# Minibinder variants against a DUF469 family protein

Target, a DUF469 family protein from Victivallales: MKKRLRKKTHRGEYKELGFVLTATYEEKADMEALYAFVDQLTGKFDELGLDISGYFDFSDFDILVNTGSPNTDEAERRDQAIAFVKSLPGVTEVNASELVDAWHNDL

Starting minibinder: SSLAALFKRDITKKLRKALEENGEKNAKEILSVLRMLDEIDEEKKEGNSFVKIYRLARRILEQ

Co-folded model of the target and the binder:
């Protein structure tokens, strides 16, 4: 596979790692409360160098967290993200997958 | 799917208000995000566009 195609498809040296993160929490009262929760979560994840995608609902979320190019601290940043979400008021359940290829996985 | 519809309606309202209030400032960026919003499938629960669209809209609205 040519370098340009590897870069476009996130393969080889352009591989990125990530994990699935889900949580259940006390129902948010309205869209503004949900936005504030999303802002709080994304603010911390930005500090950890974590990019997120996926879906938030009023009482749960299911997101893919991208830890970026493989290096030595992905597991640490994953654990910090999990601990942060568990620390949030009203969160009742948190589940995380193992680290996987962020672009080419079956999760 | 009802959340996707609420999200589209709420963010569209906020961005259209910003477009009206800011005149031509950020108009291209706002219209781009509005097109992305219009493409959300209200029947799908999953998709990375919800979070990404929200973050783009939030950045515009903070200006």
């Amino acid at each position: 596979m040519k370098k340009r195609l590897r870069k476009k498809t996130h393969r080889g040296e352009y591989k990125e790692l990530g994990f699935v993160l889900t949580a259940t929490y006390e129902e948010k009262a309205d869209m503004e409360a949900l936005y504030a929760f999303v802002d709080q979560l994304t603010g911390k994840f930005d500090e950890l160098g974590l990019d997120i995608s996926g879906y938030f609902d009023f009482s749960d979320f299911d997101i893919l967290v991208n830890t970026g190019s493989p290096n030595t601290d992905e597991a640490e940043r994953r654990d910090q993200a999990i601990a942060f979400v568990k620390s949030l008021p009203g969160v009742t359940e948190v589940n995380a997958s193992e680290l996987v290829d962020a672009w080419h996985n079956d999760l | 799917s009802s959340l996707a519809a609420l999200f589209k309606r709420d963010i569209t309202k906020k961005l259209r208000k910003a477009l009206e209030e800011n005149g031509e400032k950020n108009a291209k960026e706002i219209l781009s995000v509005l097109r992305m919003l219009d493409e959300i499938d209200e029947e799908k629960k999953e998709g990375n566009s919800f979070v990404k669209i929200y973050r783009l809209a939030r950045r515009i609205l903070e200006q």

All structures and binding effects described here were computed, and none has been checked by experiment.

Step 1. Lys14→Ile changed a residue in the binder's first helix that formed a salt bridge with target Glu32. The variant was predicted to have much lower affinity and was dropped. It could not be placed reliably on the target. Isoleucine cannot pair with a carboxylate, so the missing positive charge was a likely cause.

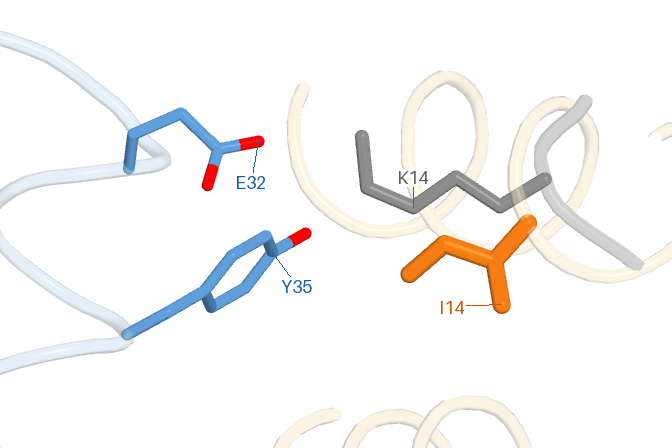
Lys14→Ile overlaid on the earlier pose, with the old side chain gray, the new one orange, and target Glu32 and Tyr35 blue. These views use one predicted model apiece and draw its polar contacts as dashes; a bond that most other predictions lack is treated as absent in the text.

Step 2. Lys14→Arg replaced the same partner of target Glu32. Relative to the best design so far, it was expected to bind about equally well, and Lys14 stayed. Arginine kept the salt bridge, suggesting that either positive side chain could serve. Backbone hydrogen bonds also appeared from binder Phe50 and Val51 to target Gly54, without evident benefit.

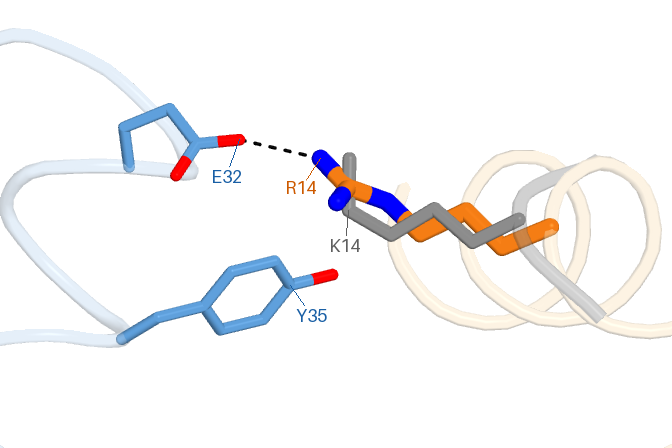
Lys14→Arg beside target Glu32 and Tyr35.

Step 3. Tyr54→Gln altered a residue in the binder's third helix that lay against target Tyr35, Val38 and Asp39 and hydrogen-bonded to that aspartate. Computed binding was far weaker, and the swap was rejected. No dependable complex emerged. Glutamine can form hydrogen bonds too, but it probably could not cover the target helix as the broad aromatic ring had.

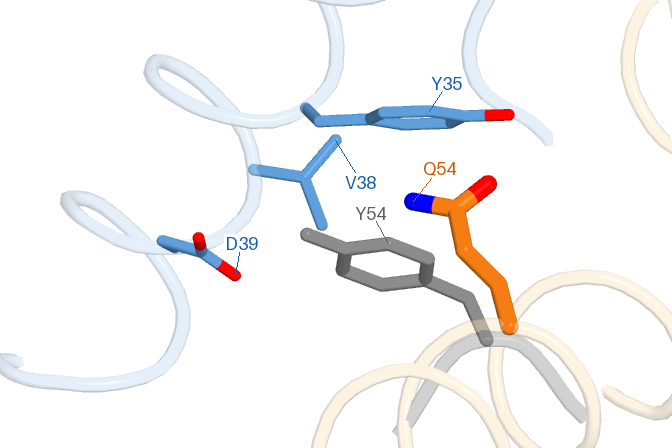
Tyr54→Gln overlaid on the earlier pose, with target Tyr35, Val38 and Asp39.

Step 4. Phe50→Leu exchanged a ring in the third helix that rested on target Tyr55. The variant was predicted to have much higher affinity and became the best design so far. Leu50 touched both Tyr55 and Phe56 of the target, and binder Phe7 also reached Phe56. The backbone of target Gly54 gained hydrogen bonds with binder Ser49 and the backbones of Leu50 and Val51. The smaller side chain may have let the surfaces settle together, since those two backbone bonds had not been enough in step 2.

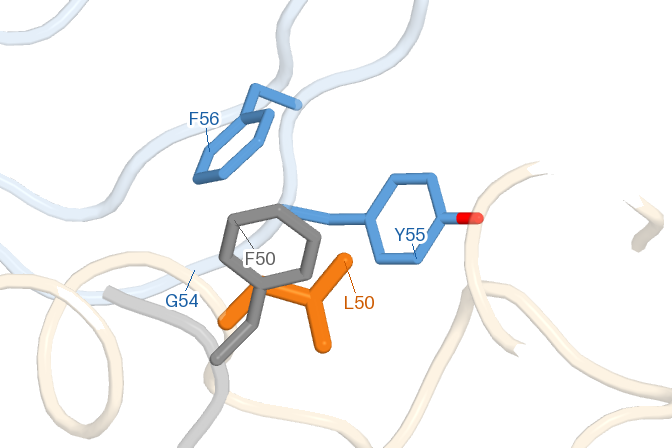
Phe50→Leu with target Gly54, Tyr55 and Phe56.

Step 5. Ser49→Asp changed the binder loop residue that hydrogen-bonded to the backbone of target Gly54. Against the best design so far, it was predicted to bind better and was carried forward alongside Leu50. Asp49 kept the bond and added contact with target Ser53. Its longer reach, or the strength of a carboxylate as a hydrogen-bond acceptor, may have helped.

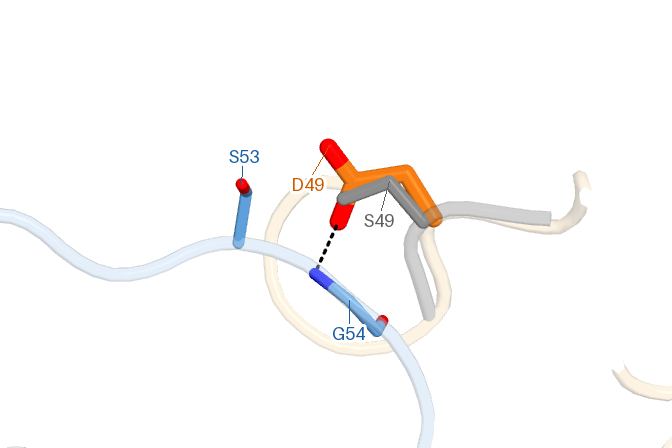
Ser49→Asp next to target Ser53 and Gly54.

Step 6. Ser1→Gly replaced the binder's first residue, which had no consistent contact with the target. The calculation gave far weaker binding, so Ser1 was retained. The variant's position on the target was uncertain. The contacts did not explain this result, although serine often stabilizes the start of a helix and may have done so here.

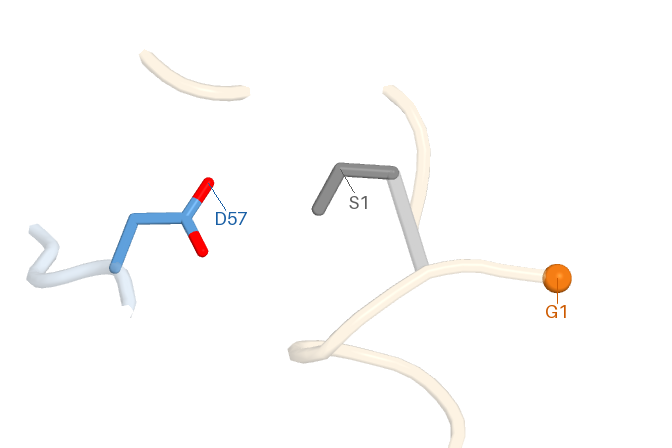
Ser1→Gly overlaid on the earlier pose, with target Asp57.

Step 7. Phe7→Asp changed a first-helix residue nestled among target Met31, Tyr35 and Phe56. The swap was predicted to lower affinity sharply and was discarded. Modeling found no convincing bound arrangement. Aspartate probably both left a gap and brought a charge into a largely nonpolar patch, where shedding its water would be costly.

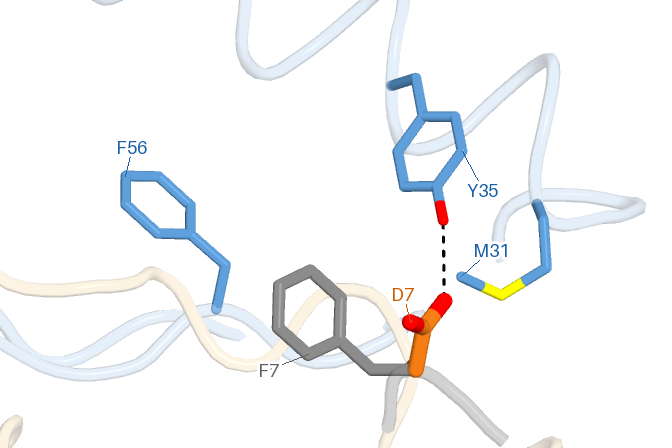
Phe7→Asp with target Met31, Tyr35 and Phe56.

Step 8. Leu3→Gly removed a first-helix side chain that touched target Met31, Leu34, Phe56, Asp57 and Phe58. Compared with the best design so far, predicted binding was about the same, and Leu3 stayed. Gly3 made only a backbone hydrogen bond to target Asp57, while binder Lys45 lost its salt bridge to that residue. Either the new bond compensated, or the leucine contributed less than its broad contact suggested.

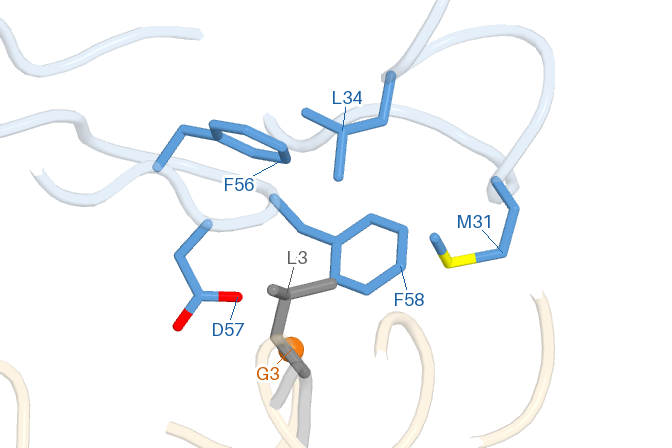
Leu3→Gly with target Met31, Leu34, Phe56, Asp57 and Phe58.

Step 9. Asp10→Asn altered a first-helix residue that leaned on target Tyr35 and hydrogen-bonded to it. Binding was computed to be much weaker, and Asp10 was kept. No reliable placement was obtained. Asparagine is nearly the same size and can still hydrogen-bond, so the charged carboxylate seemed to matter, perhaps as a stronger acceptor for the tyrosine hydroxyl.

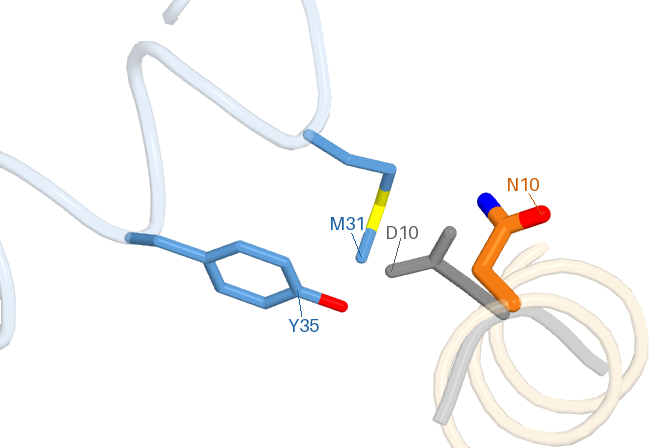
Asp10→Asn overlaid on the earlier pose, with target Met31 and Tyr35.

Step 10. Leu3→Pro replaced the leucine lying against target Met31, Leu34, Phe56, Asp57 and Phe58. The variant was assigned a large predicted loss of affinity and was set aside. Of those target residues, Pro3 touched only Asp57 and Phe58. Because glycine had been tolerated, lost packing alone was an unlikely cause. Proline's rigid ring and lack of an amide hydrogen may have prevented the backbone bond that glycine made.

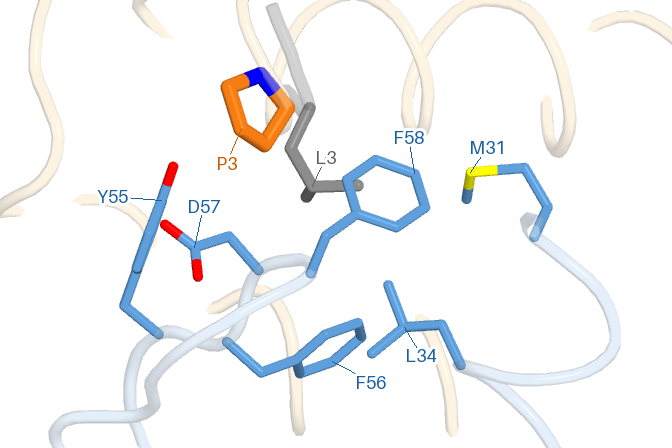
Leu3→Pro with target Met31, Leu34 and Tyr55 through Phe58.

Step 11. Lys45→Arg changed a binder loop residue that contacted target Tyr55 and Asp57, forming a salt bridge with the latter. Relative to the best design so far, it was expected to bind more tightly, and it joined Asp49 and Leu50. Arg45 stayed on target Tyr55 but paired with target Asp60 instead, and binder Asn48 now met Tyr55 as well. The longer, flat-ended arginine probably suited a site offering both a ring and a carboxylate.

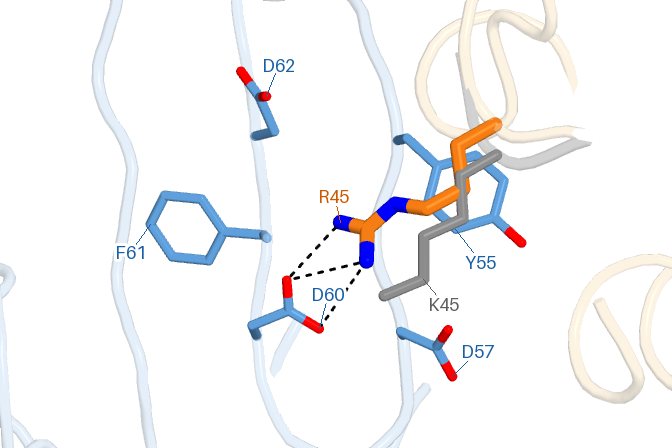
Lys45→Arg with target Tyr55, Asp57, Asp60, Phe61 and Asp62.

Step 12. Asn48→Tyr enlarged the loop residue that had just come into contact with target Tyr55. Computed binding was essentially unaltered, so Asn48 remained. Tyr48 touched the same target residue and found no other partner, which suggested that an extra ring had little to add here.

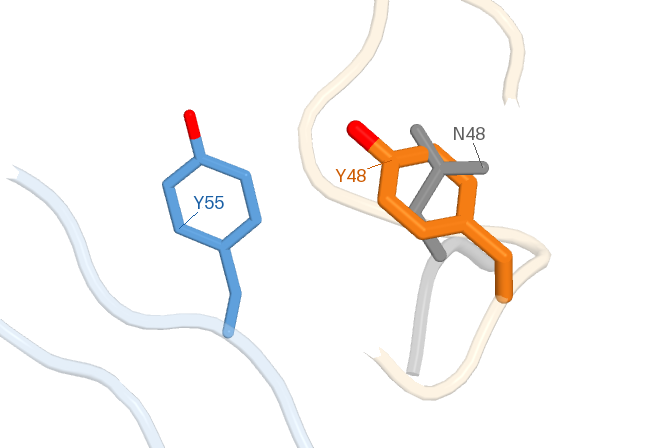
Asn48→Tyr beside target Tyr55.

Step 13. Val51→Thr changed a third-helix residue that fitted against target Ile52, Ser53, Gly54 and Phe56 and shared a backbone hydrogen bond with Gly54. A steep fall in affinity was predicted, and the swap was not adopted. The complex could not be modeled with confidence. Threonine has almost the shape of valine, so burying a hydroxyl in place of a methyl group was the likely cost.

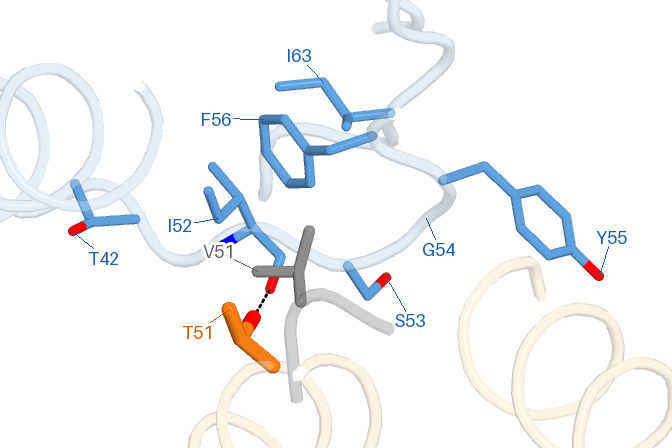
Val51→Thr with target Thr42, Ile52 through Phe56, and Ile63.

Step 14. Val51→Ala shortened the same side chain facing target Ile52, Ser53, Gly54 and Phe56. Next to the best design so far, it was predicted to bind far worse, and Val51 stayed. No well-defined binding position emerged. Alanine is nonpolar but was probably too small to fill the space.

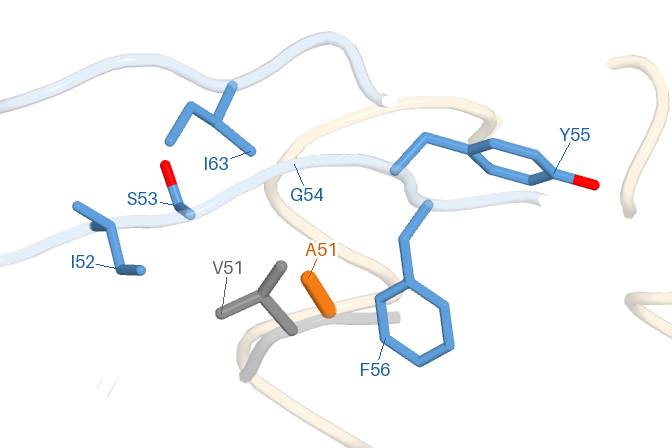
Val51→Ala overlaid on the earlier pose, with target Ile52 through Phe56 and Ile63.

Step 15. Phe7→Asp was repeated, now with Arg45 in the binder and the phenylalanine still against target Met31, Tyr35 and Phe56. Computed binding was again much weaker, and Phe7 was retained. The bound structure was again uncertain, consistent with this patch favoring a large nonpolar group over a small charged one.

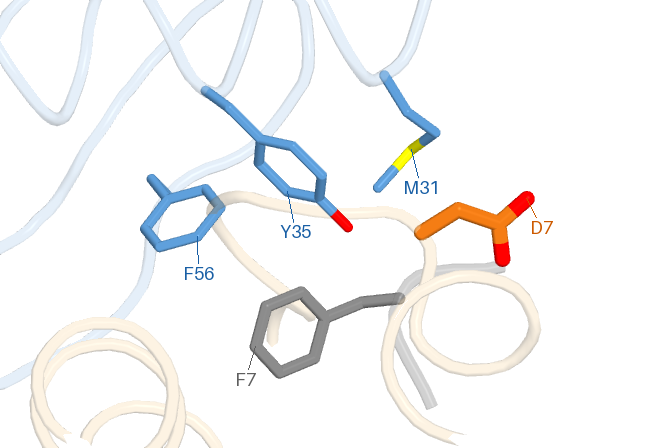
Phe7→Asp overlaid on the earlier pose, with target Met31, Tyr35 and Phe56.

Step 16. Val51→Asn put an amide where valine met target Ile52, Ser53, Gly54 and Phe56. The variant was predicted to lose a great deal of affinity and was dropped. It gave no trustworthy complex. Together with threonine and alanine, it suggested that this position needed both nonpolar character and enough bulk.

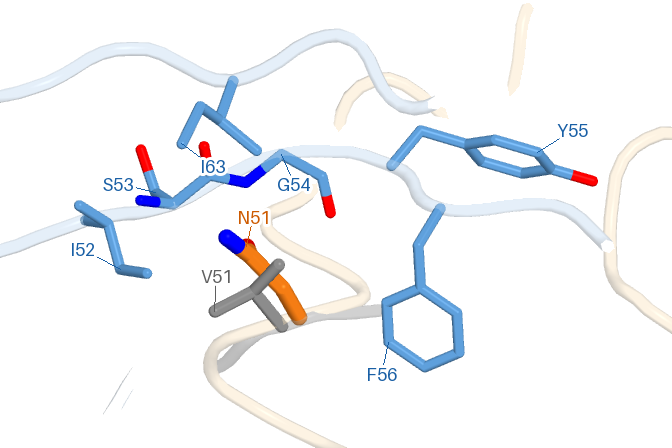
Val51→Asn overlaid on the earlier pose, with target Ile52 through Phe56 and Ile63.

Step 17. Asp10→Asn was repeated in the Arg45 design, where the aspartate touched and hydrogen-bonded to target Tyr35 and also sat near the like charge of target Glu32. Against the best design so far, expected binding was far worse, and Asp10 stayed. The binder again lacked a reliable placement. Any relief of repulsion apparently failed to make up for losing the carboxylate.

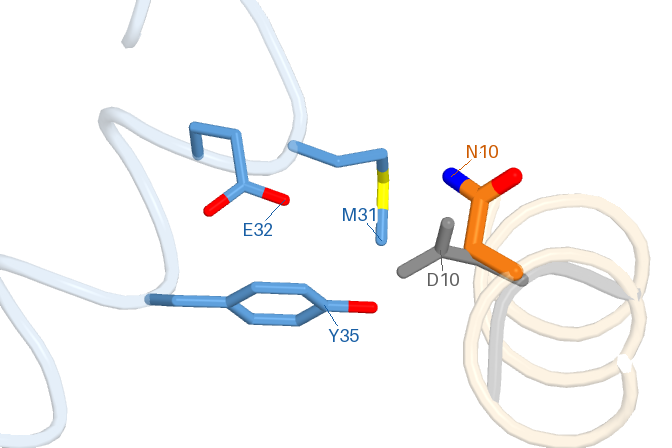
Asp10→Asn overlaid on the earlier pose, with target Met31, Glu32 and Tyr35.

Step 18. Asp10→Leu put a nonpolar side chain at the same position, by target Tyr35 and Glu32. The calculation indicated much weaker binding, and the swap was rejected. No credible bound model resulted. Leucine could in principle lie against the tyrosine ring, but its side chain cannot accept a hydrogen bond, which again pointed to a role for the carboxylate.

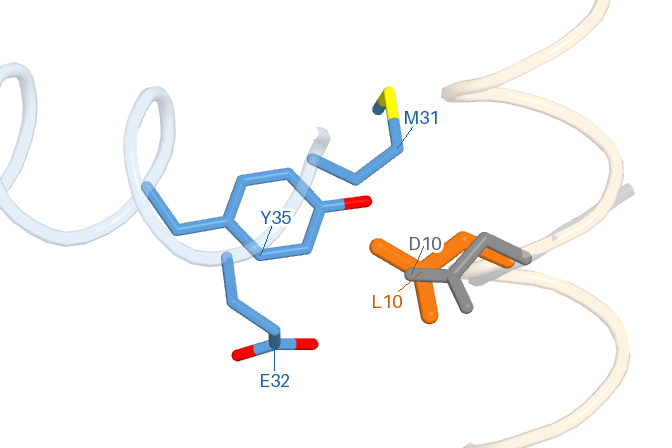
Asp10→Leu overlaid on the earlier pose, with target Met31, Glu32 and Tyr35.

Step 19. Leu50→Phe restored the starting residue where leucine touched target Tyr55 and Phe56 and made a backbone hydrogen bond with target Gly54. The variant was predicted to have lower affinity, so Leu50 was kept. Phe50 made the same contacts, but binder Asn48 came away from target Tyr55. The contacts explained little beyond that, though the bulkier ring may have nudged the neighboring binder loop.

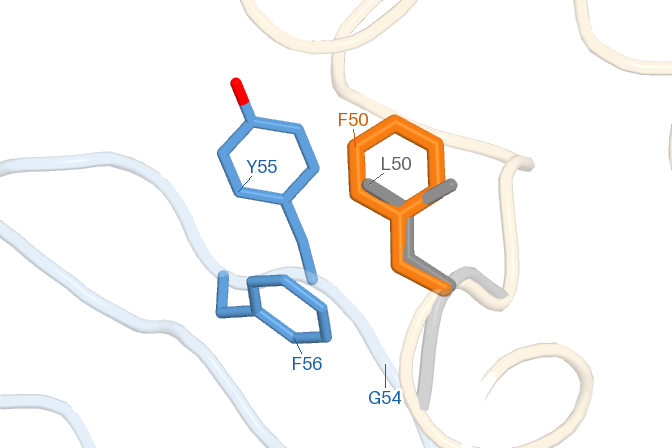
Leu50→Phe with target Gly54, Tyr55 and Phe56.

The best design overall carried Lys45→Arg + Ser49→Asp + Phe50→Leu. It was predicted to bind far better than the starting design, and its interface was modeled with confidence.

Final sequence: SSLAALFKRDITKKLRKALEENGEKNAKEILSVLRMLDEIDEEKREGNDLVKIYRLARRILEQ

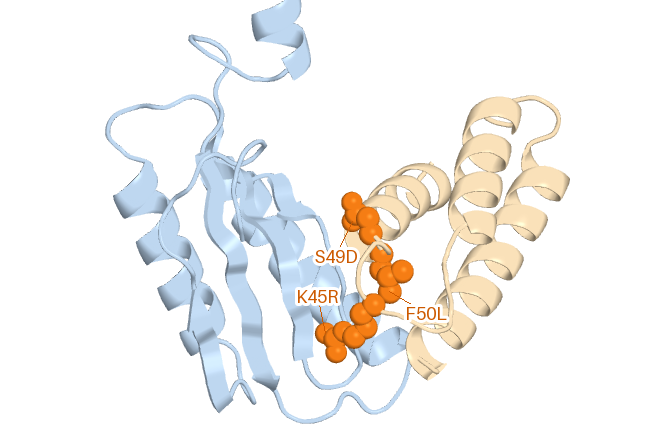
The whole final complex, with the target pale blue, the binder pale orange, and side chains that differ from the start as orange spheres.

Along the target helix bearing Met31, Glu32, Tyr35 and Asp39, the predictions favored aromatic packing combined with specific polar partners. On the binder, this meant a large nonpolar group like Phe7, a carboxylate at position 10 for target Tyr35, lysine or arginine at position 14 for target Glu32, and the ring and hydroxyl of Tyr54. Binder Arg55 and Arg58 formed salt bridges with target Asp46 and Asp39, respectively, but were never varied, so their importance remained unknown.

Along target Ile52 through Asp60, the predictions favored a close fit around the backbone of target Gly54 and the two rings following it. The binder did best with valine at position 51, leucine over phenylalanine at 50, aspartate over serine at 49, and arginine over lysine at 45. Glycine at binder position 3 and tyrosine at 48 were tolerated without gain.

The predictions argued against making binder position 51 smaller or polar, trading the rings at 7 or 54 for smaller polar groups, removing the charge at 10 or 14, and placing proline at 3. They also favored serine over glycine at position 1. That serine hydrogen-bonded to target Tyr55 in the final model but had no consistent contact when it was swapped, so contacts alone were an incomplete guide to which residues could be changed.